The target is a MarR family DNA-binding transcriptional regulator from Nocardioidaceae.

Target sequence: MTEVPAMDNAAQGERVDDGPRAESLSRLESEVGVLVWRAKRAMKARGRMIHPDLPPGGYLMLTWIAERGPVRASALVDGLGIDKGAVSRMVQAMIDLGLLERHPDPEDGRASLVSVTAGARDGLDRVTRERRVRFNDRLADWSPDDIDRLSAMLSRYNEALERQGS

Starting minibinder sequence: RKLTIAERFYLHLEIVLPAAEEIAKKKGLEDVYRKFARRANRALEKLKTDKNATFDFEEDEKIDEELDKIYE

The predicted pose of the binder on its target:
């Protein structure tokens, strides 16, 4: 490859230095950056509320399993996009913490299913309630119309980003 | 095919990179940004070029720690 890829701005049909549009895009990028950063911090905090020694990605694994019921470890490989060795280590670590448990698969007694424990379920429910209360309090002054407008614009934005991912 | 939660987080890094750069410039944290950007771009390239690429939660945590230094 002998050339550096060109910026997509030149392909948009407008000049890259179109001030008002560039300023609007910059503000959007800034707001999305804060949104992503806050979301990742919130997930870490929720994980620590469930267990202080939760491994990286443990909260996502718990919510994935809790939503789907008992699953084989291979479903975690596909569902979370992580390698088989990492799944094995994470599942065992979370069993050791009392958050996951294994059961024989009733349709194949040689295979195992993994499920969340009652303690993990209780932790997940508490975290969900606290998140909803906090979210509601922070948007208390928002009208339903404003909330719906934000939801609609975020939906359009997410669809635009996913088209590029295809 | 719907993206996994992990894949969605990596795709957002394309947007976070310029946002974090602006903050780092204003705070004088360009060295911190370069370290974050190196990790983030490596993760993005792997996801875009390797159909069998898997998400690495430990690497993602390191990316998060660097991003935290920039934002707070």
């Amino acid at each position: 490859m002998t050339e550096v890829p060109a910026m997509d701005n030149a392909a948009q049909g407008e000049r890259v230095d179109d001030g008002p549009r560039a300023e609007s895009l910059s503000r959007l990028e800034s707001e999305v950056g804060v949104l992503v950063w806050r979301a990742k911090r919130a997930m870490k905090a929720r994980g620590r509320m469930i267990h202080p020694d939760l491994p990286p990605g443990g909260y996502l694994m718990l919510t994935w399993i809790a939503e789907r019921g008992p699953v084989r470890a291979s479903a975690l490989v596909d569902g979370l996009g992580i390698d088989k060795g990492a799944v094995s280590r994470m599942v065992q670590a979370m069993i050791d913490l009392g958050l996951l448990e294994r059961h024989p698969d009733p349709e194949d007694g040689r295979a195992s299913l993994v499920s969340v424990t009652a303690g993990a379920r209780d932790g997940l429910d508490r975290v969900t309630r606290e998140r909803r209360v906090r979210f509601n309090d922070r948007l208390a002054d928002w009208s339903p119309d404003d909330i719906d407008r934000l939801s609609a614009m975020l939906s359009r934005y997410n669809e635009a980003l996913e088209r590029q991912g295809s | 095919r719907k993206l996994t939660i992990a894949e969605r987080f990596y795709l957002h890094l394309e947007i976070v990179l310029p946002a974090a750069e602006e903050i780092a410039k204003k705070k004088g944290l360009e060295d911190v940004y370069r370290k974050f950007a190196r990790r983030a771009n490596r993760a993005l390239e792997k996801l875009k070029t390797d159909k069998n690429a898997t998400f690495d939660f430990e690497e993602d945590e390191k990316i998060d720690e660097e991003l935290d230094k920039i934002y707070e």

All structures and binding outcomes here are computed predictions, and none has been measured in a laboratory.

## Candidate 1: D64Q

D64, on the binder's third helix, forms salt bridges with target K40 and K44. How should D64Q rank against the starting design, our first running best?

Result: About level in predicted binding, so the starting design stays. The neutral glutamine still rests against K40, but both bridges go, as does one between binder D68 and target K44. The contacts do not explain why this costs so little.

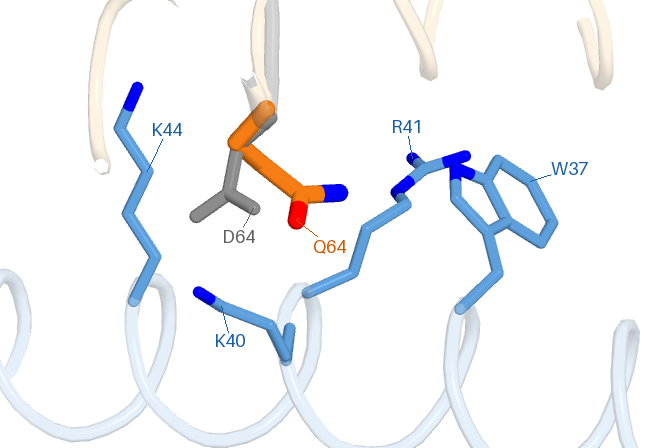
D64Q, with the old side chain in gray, the new one in orange, and target W37, K40, R41 and K44 in blue. Each close-up shows one of several predicted models, with close polar atoms joined by dashes; the text follows the consensus of the predictions, so the two can differ.

## Candidate 2: F9Q

On the binder's first helix, F9 lies against target K40 and M43. How would F9Q change engagement with the target?

Result: Predicted engagement is essentially unchanged, and we keep F9. The glutamine meets target L60 instead, and new contacts appear elsewhere, including binder I5 with target W64. These may offset the loss of the ring.

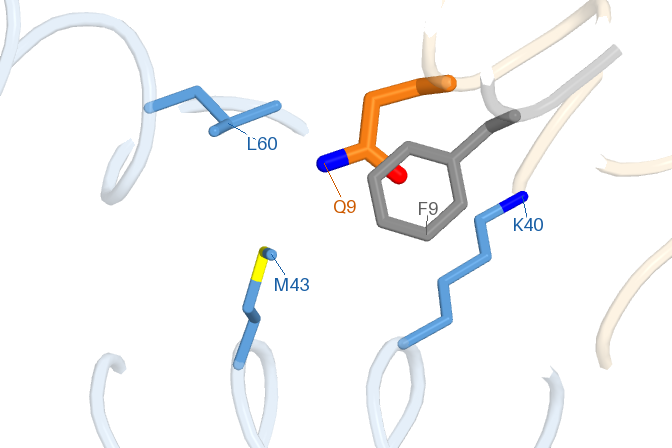
F9Q beside target K40, M43 and L60.

## Candidate 3: E72Q

The binder's C-terminal residue, E72, only grazes target W37. Would E72Q make the binder better?

Result: Probably not; predicted binding looks unchanged, and E72 stays. The glutamine just brushes target W37 and R41, so this position seems too peripheral for its charge to matter.

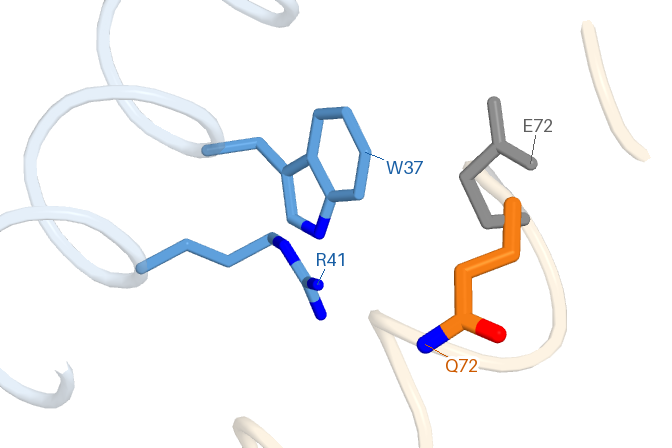
E72Q near target W37 and R41.

## Candidate 4: F57I

F57, on the binder's third helix, sits among target P56, G57, L60, I82 and M90. Does F57I make this a weaker binder?

Result: No, it is predicted to be a stronger one, and it becomes the running best. Of those five partners, isoleucine keeps only P56. Elsewhere, binder L3 reaches target E162, binder T4 meets target G81, and binder I5 gains a backbone hydrogen bond to target G79 while leaving target L60. Removing the bulky ring may let the binder's N-terminal stretch settle more closely on the target.

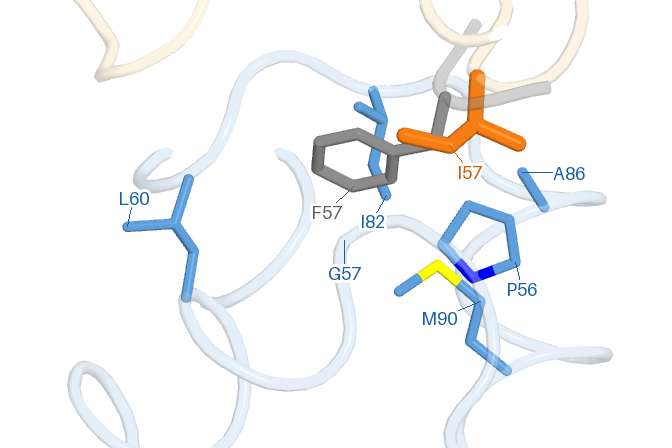
F57I with target P56, G57, L60, I82, A86 and M90.

## Candidate 5: I5F

With F57I in place, I5 on the binder's first helix touches target L80 and bonds through its backbone to target G79. Where should I5F rank against the running best?

Result: Far below it in the prediction, so I5 stays. Phenylalanine keeps the backbone bond but leans on target L60 instead of L80. Distant contacts go too, including the bridge from binder D68 to target K44, which suggests that the larger ring shifts how the binder sits.

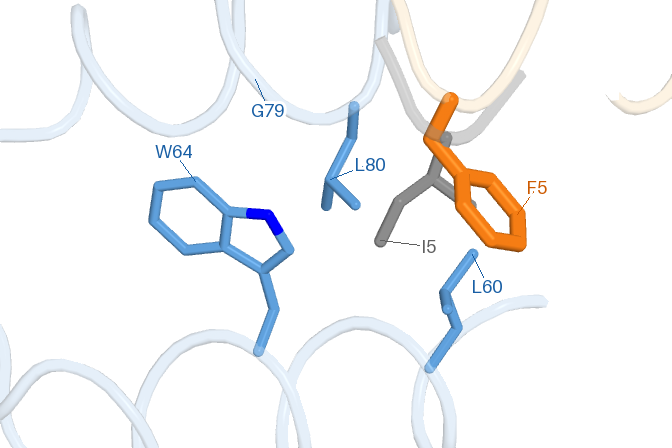
I5F with target L60, W64, G79 and L80.

## Candidate 6: P18K

Farther along the binder's first helix, P18 rests on target E29. What would P18K do to engagement?

Result: It sharply weakens predicted engagement, and we keep P18. Despite their opposite charges, the lysine hardly reaches E29. The backbone bonds from binder I5 and A6 to target G79 and L80 also disappear. Proline may give this helix a shape that lets both ends meet the target.

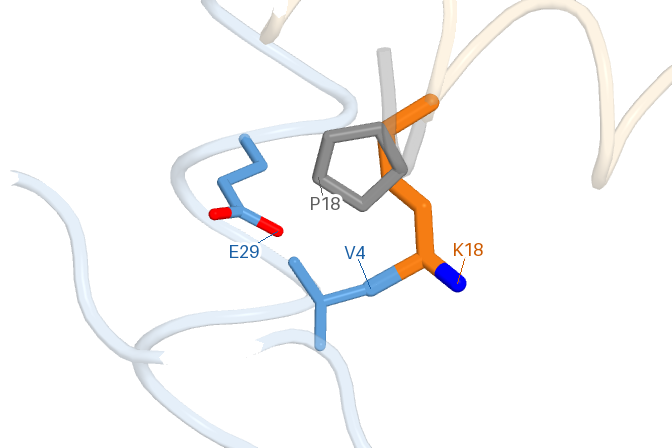
P18K with target V4 and E29.

## Candidate 7: D64Q

Binder D64 still pairs with target K40 and K44 in the design carrying F57I. Would D64Q improve this version?

Result: Probably not; here predicted binding looks far worse, and D64 stays. Glutamine again touches K40 without either salt bridge, and binder T4, I5 and L11 lose packing against target G79, L80 and E162, respectively. The same mutation was neutral before F57I, so the binder may now sit in a way that depends more on this charge.

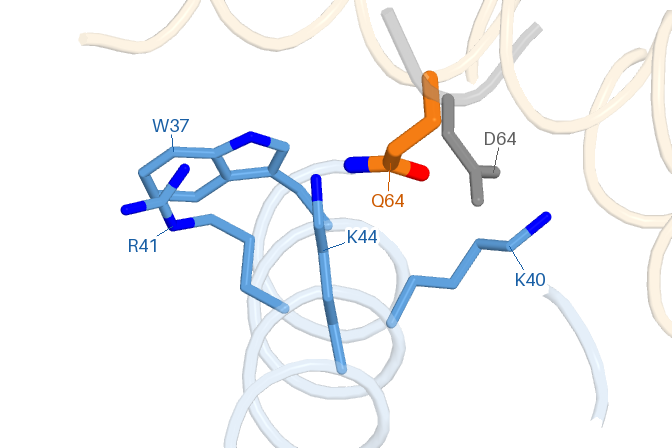
D64Q with target W37, K40, R41 and K44.

## Candidate 8: I5D

Consider binder I5 again, with its backbone bond to target G79 and its contact with target L80. Does I5D weaken binding?

Result: Yes, predicted binding is much weaker, and the mutation is dropped. Aspartate makes only glancing contacts, and the backbone bonds to target G79 and L80 are both lost. A small charged group probably suits this hydrophobic patch poorly. Together with I5F, this suggests a need for a medium-sized aliphatic side chain against L80.

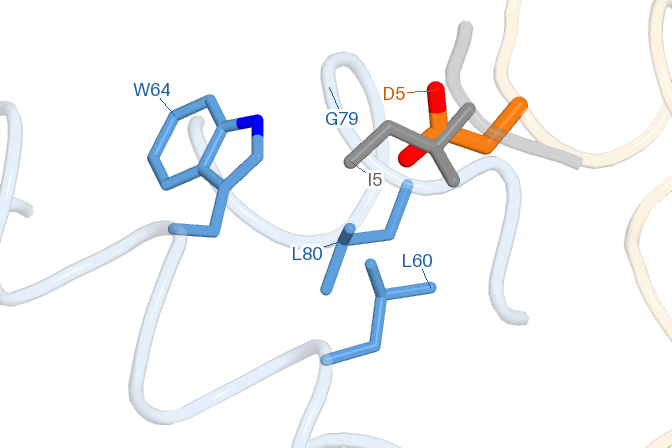
I5D with target L60, W64, G79 and L80.

## Candidate 9: L11P

Within the binder's first helix, L11 lies against target L161 and E162. How should L11P rank against the running best?

Result: Below it in predicted binding, so L11 stays. Proline only skims L161. Binder I5 now bonds to the backbone of target L80 instead of G79, and binder A6 loses its own bond to L80. Proline lacks the backbone NH needed for helical hydrogen bonding, so it probably distorts the helix as well as removing packing.

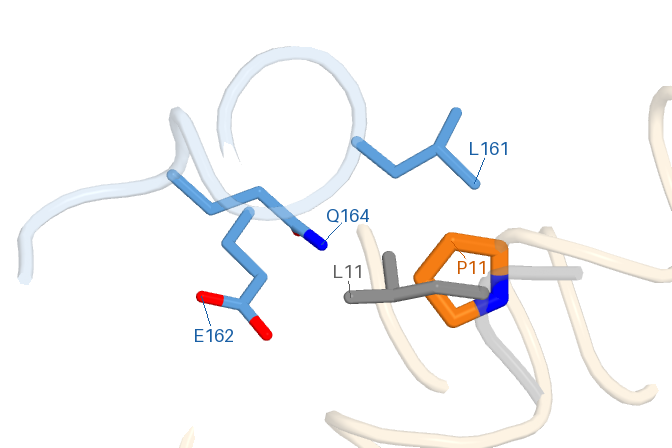
L11P near target L161, E162 and Q164.

## Candidate 10: D60E

D60, on the binder's third helix, forms a salt bridge with target K40. How would D60E, which adds one methylene group, change engagement?

Result: Modelled engagement weakens greatly, and we keep D60. Glutamate preserves the bridge, yet binder L3 and L11 lose contact with target E162, and binder H12 loses its hydrogen bond to target Y157. Accommodating the longer side chain may nudge the first helix out of place.

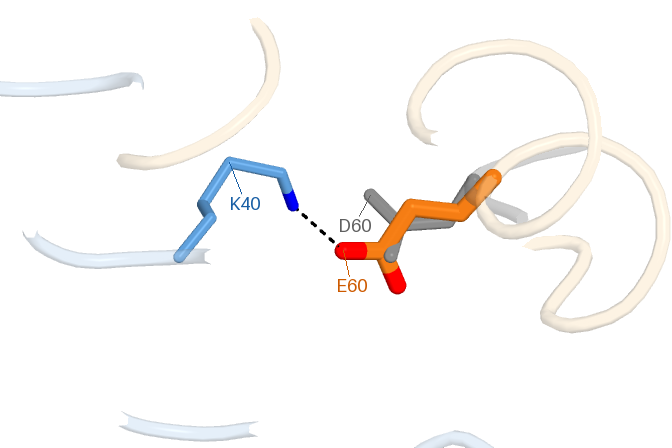
D60E beside target K40.

## Candidate 11: D64E

One helical turn along, binder D64 bridges to both K40 and K44 of the target. Would D64E make the binder better?

Result: Probably not; it looks far worse in the prediction, and D64 stays. Glutamate holds K40 but loses K44, and the bond from binder H12 to target Y157 goes. With F57I present, aspartate's short reach seems to matter along with its charge.

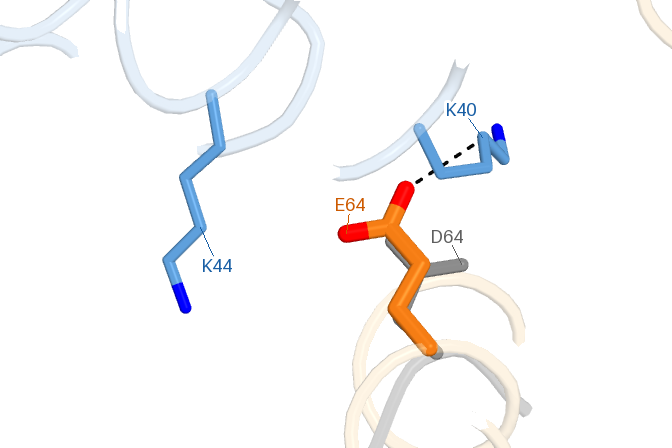
D64E beside target K40 and K44.

## Candidate 12: F55V

F55, in the loop before the binder's third helix, makes a backbone hydrogen bond with target G81. Does F55V make this a weaker binder?

Result: Yes, it is predicted to be much weaker, so we keep F55. Valine retains that bond, and binder E61 gains a salt bridge with target K44, but binder I5 and A6 lose their backbone bonds to target G79 and L80. The ring may help position the binder segments that meet this part of the target.

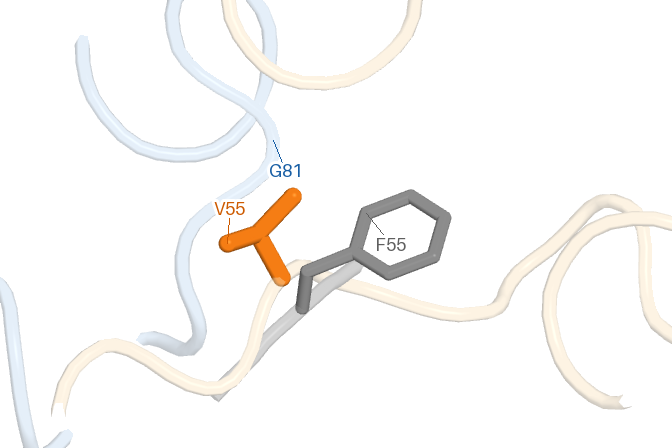
F55V beside target G81.

## Candidate 13: D56K

In the same binder loop, D56 sits close to another negative charge, target D83. Where should D56K rank against the running best?

Result: Far below it in computed binding, and D56 stays. The lysine scarcely touches D83 and forms no salt bridge, while neighboring binder I57 trades target P56 for A86. That shift may contribute, but the contacts do not fully explain so large a drop.

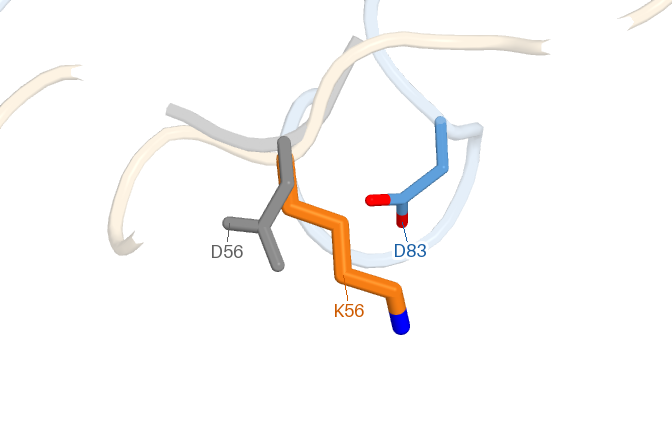
D56K beside target D83.

## Candidate 14: I15A

I15, on the binder's first helix, presses against target E29 and V32. How would I15A change engagement?

Result: It strengthens predicted engagement, and the running best now carries both F57I and I15A. Alanine keeps both partners, although the hydrogen bond from binder H12 to target Y157 is lost. No added contact accounts for the gain. Alanine is small and favors helices, so it may fit this spot with less strain.

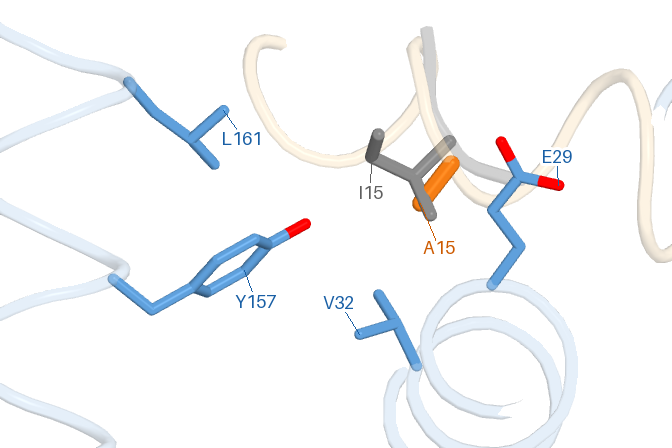
I15A with target E29, V32, Y157 and L161.

## Candidate 15: A15V

Binder A15 now touches target E29 and V32. Would A15V, a size between alanine and isoleucine, make the binder better?

Result: Probably not; predicted binding looks far worse, and A15 stays. Valine touches the same pair, but binder L11 loses contact with target L161. Valine and isoleucine both branch next to the backbone, and that bulk may hinder a close approach between the helices.

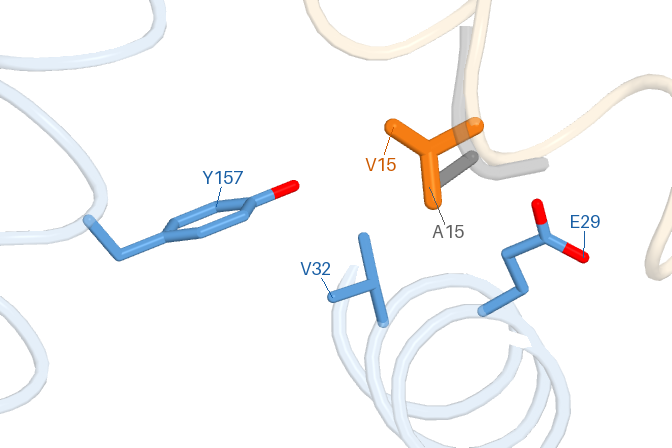
A15V with target E29, V32 and Y157.

## Candidate 16: E72R

At the binder's tail, E72 still makes only faint contact with target W37. Does reversing its charge with E72R weaken binding?

Result: No, predicted binding is about the same, and the running best stands. Arginine also just brushes W37, while binder L67 gains contact with that ring. As with E72Q, the charge at this position seems to matter little.

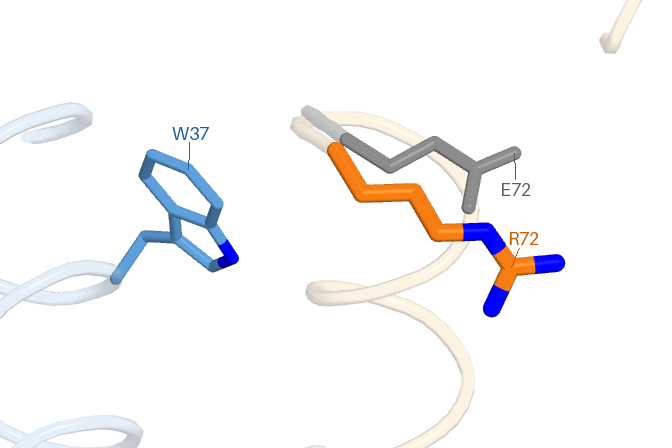
E72R near target W37.

## Candidate 17: L11Y

Binder L11 still rests on target L161 and E162. How should L11Y rank against the running best?

Result: Roughly level in the prediction, so we keep L11. Tyrosine retains both partners, touches target G165 and hydrogen-bonds to its backbone. The extra bond may merely replace one to water. Set beside L11P, this suggests that the position accepts added bulk if the helix and its packing survive.

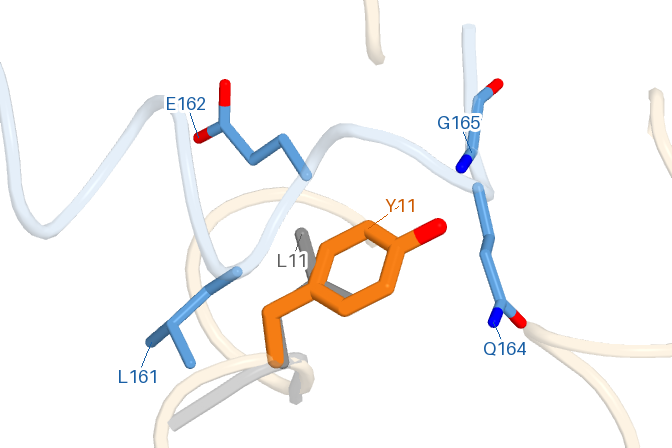
L11Y with target L161, E162, Q164 and G165.

## Candidate 18: D68L

D68, on the binder's third helix, has a hydrogen bond to target W37 and, in this design, a salt bridge with target R41. What would D68L do to engagement?

Result: It weakens predicted engagement, and D68 stays. Leucine lies against both residues but can make neither polar interaction, and binder D60 loses its bridge to target K40. Nonpolar contact apparently cannot replace the carboxylate here.

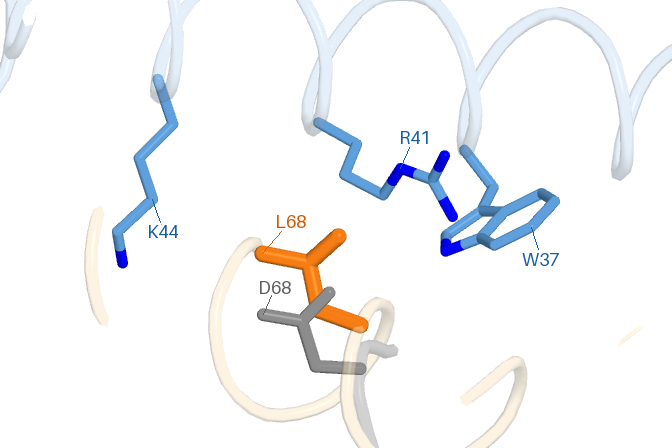
D68L with target W37, R41 and K44.

## The resulting design

The overall best carries F57I and I15A and is predicted to bind far better than the starting design, with a confidently modelled interface.

Final sequence: RKLTIAERFYLHLEAVLPAAEEIAKKKGLEDVYRKFARRANRALEKLKTDKNATFDIEEDEKIDEELDKIYE

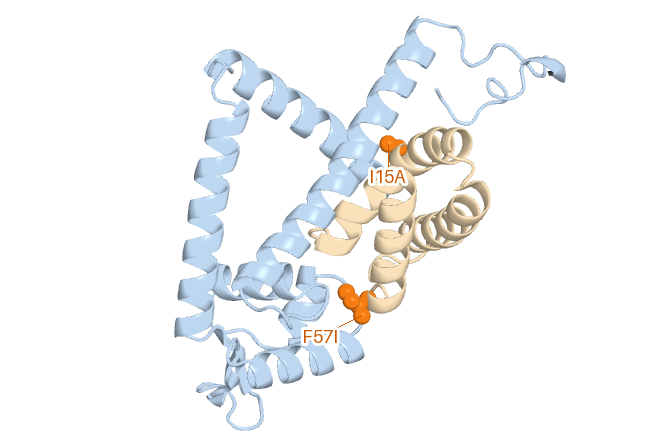
The whole final complex, with the target in pale blue, the binder in pale orange, and the side chains changed by I15A and F57I as orange spheres.

So what does this target want from a binder? The predictions favor backbone pairing along target residues 79 to 83, supplied by binder I5, A6 and F55. Side chains matter even there: binder position 5 prefers isoleucine to a ring or an acid, and position 55 prefers phenylalanine to valine.

Along the binder's first helix, they favor leucine or tyrosine at 11 against target L161 and E162, a small alanine at 15 against target E29 and V32, and the existing proline at 18. On the third helix, they favor isoleucine over phenylalanine at 57, beside target P56, and aspartates at 60, 64 and 68, facing the basic target surface around W37, K40 and R41. Binder position 72 tolerates either charge or none.

In this design, the predictions argue against lengthening the acids at binder positions 60 and 64, removing the charge at 64 or 68, branching at 15, or placing proline at 11. They also disfavor lysine at 18 or 56, however inviting the nearby target acids look.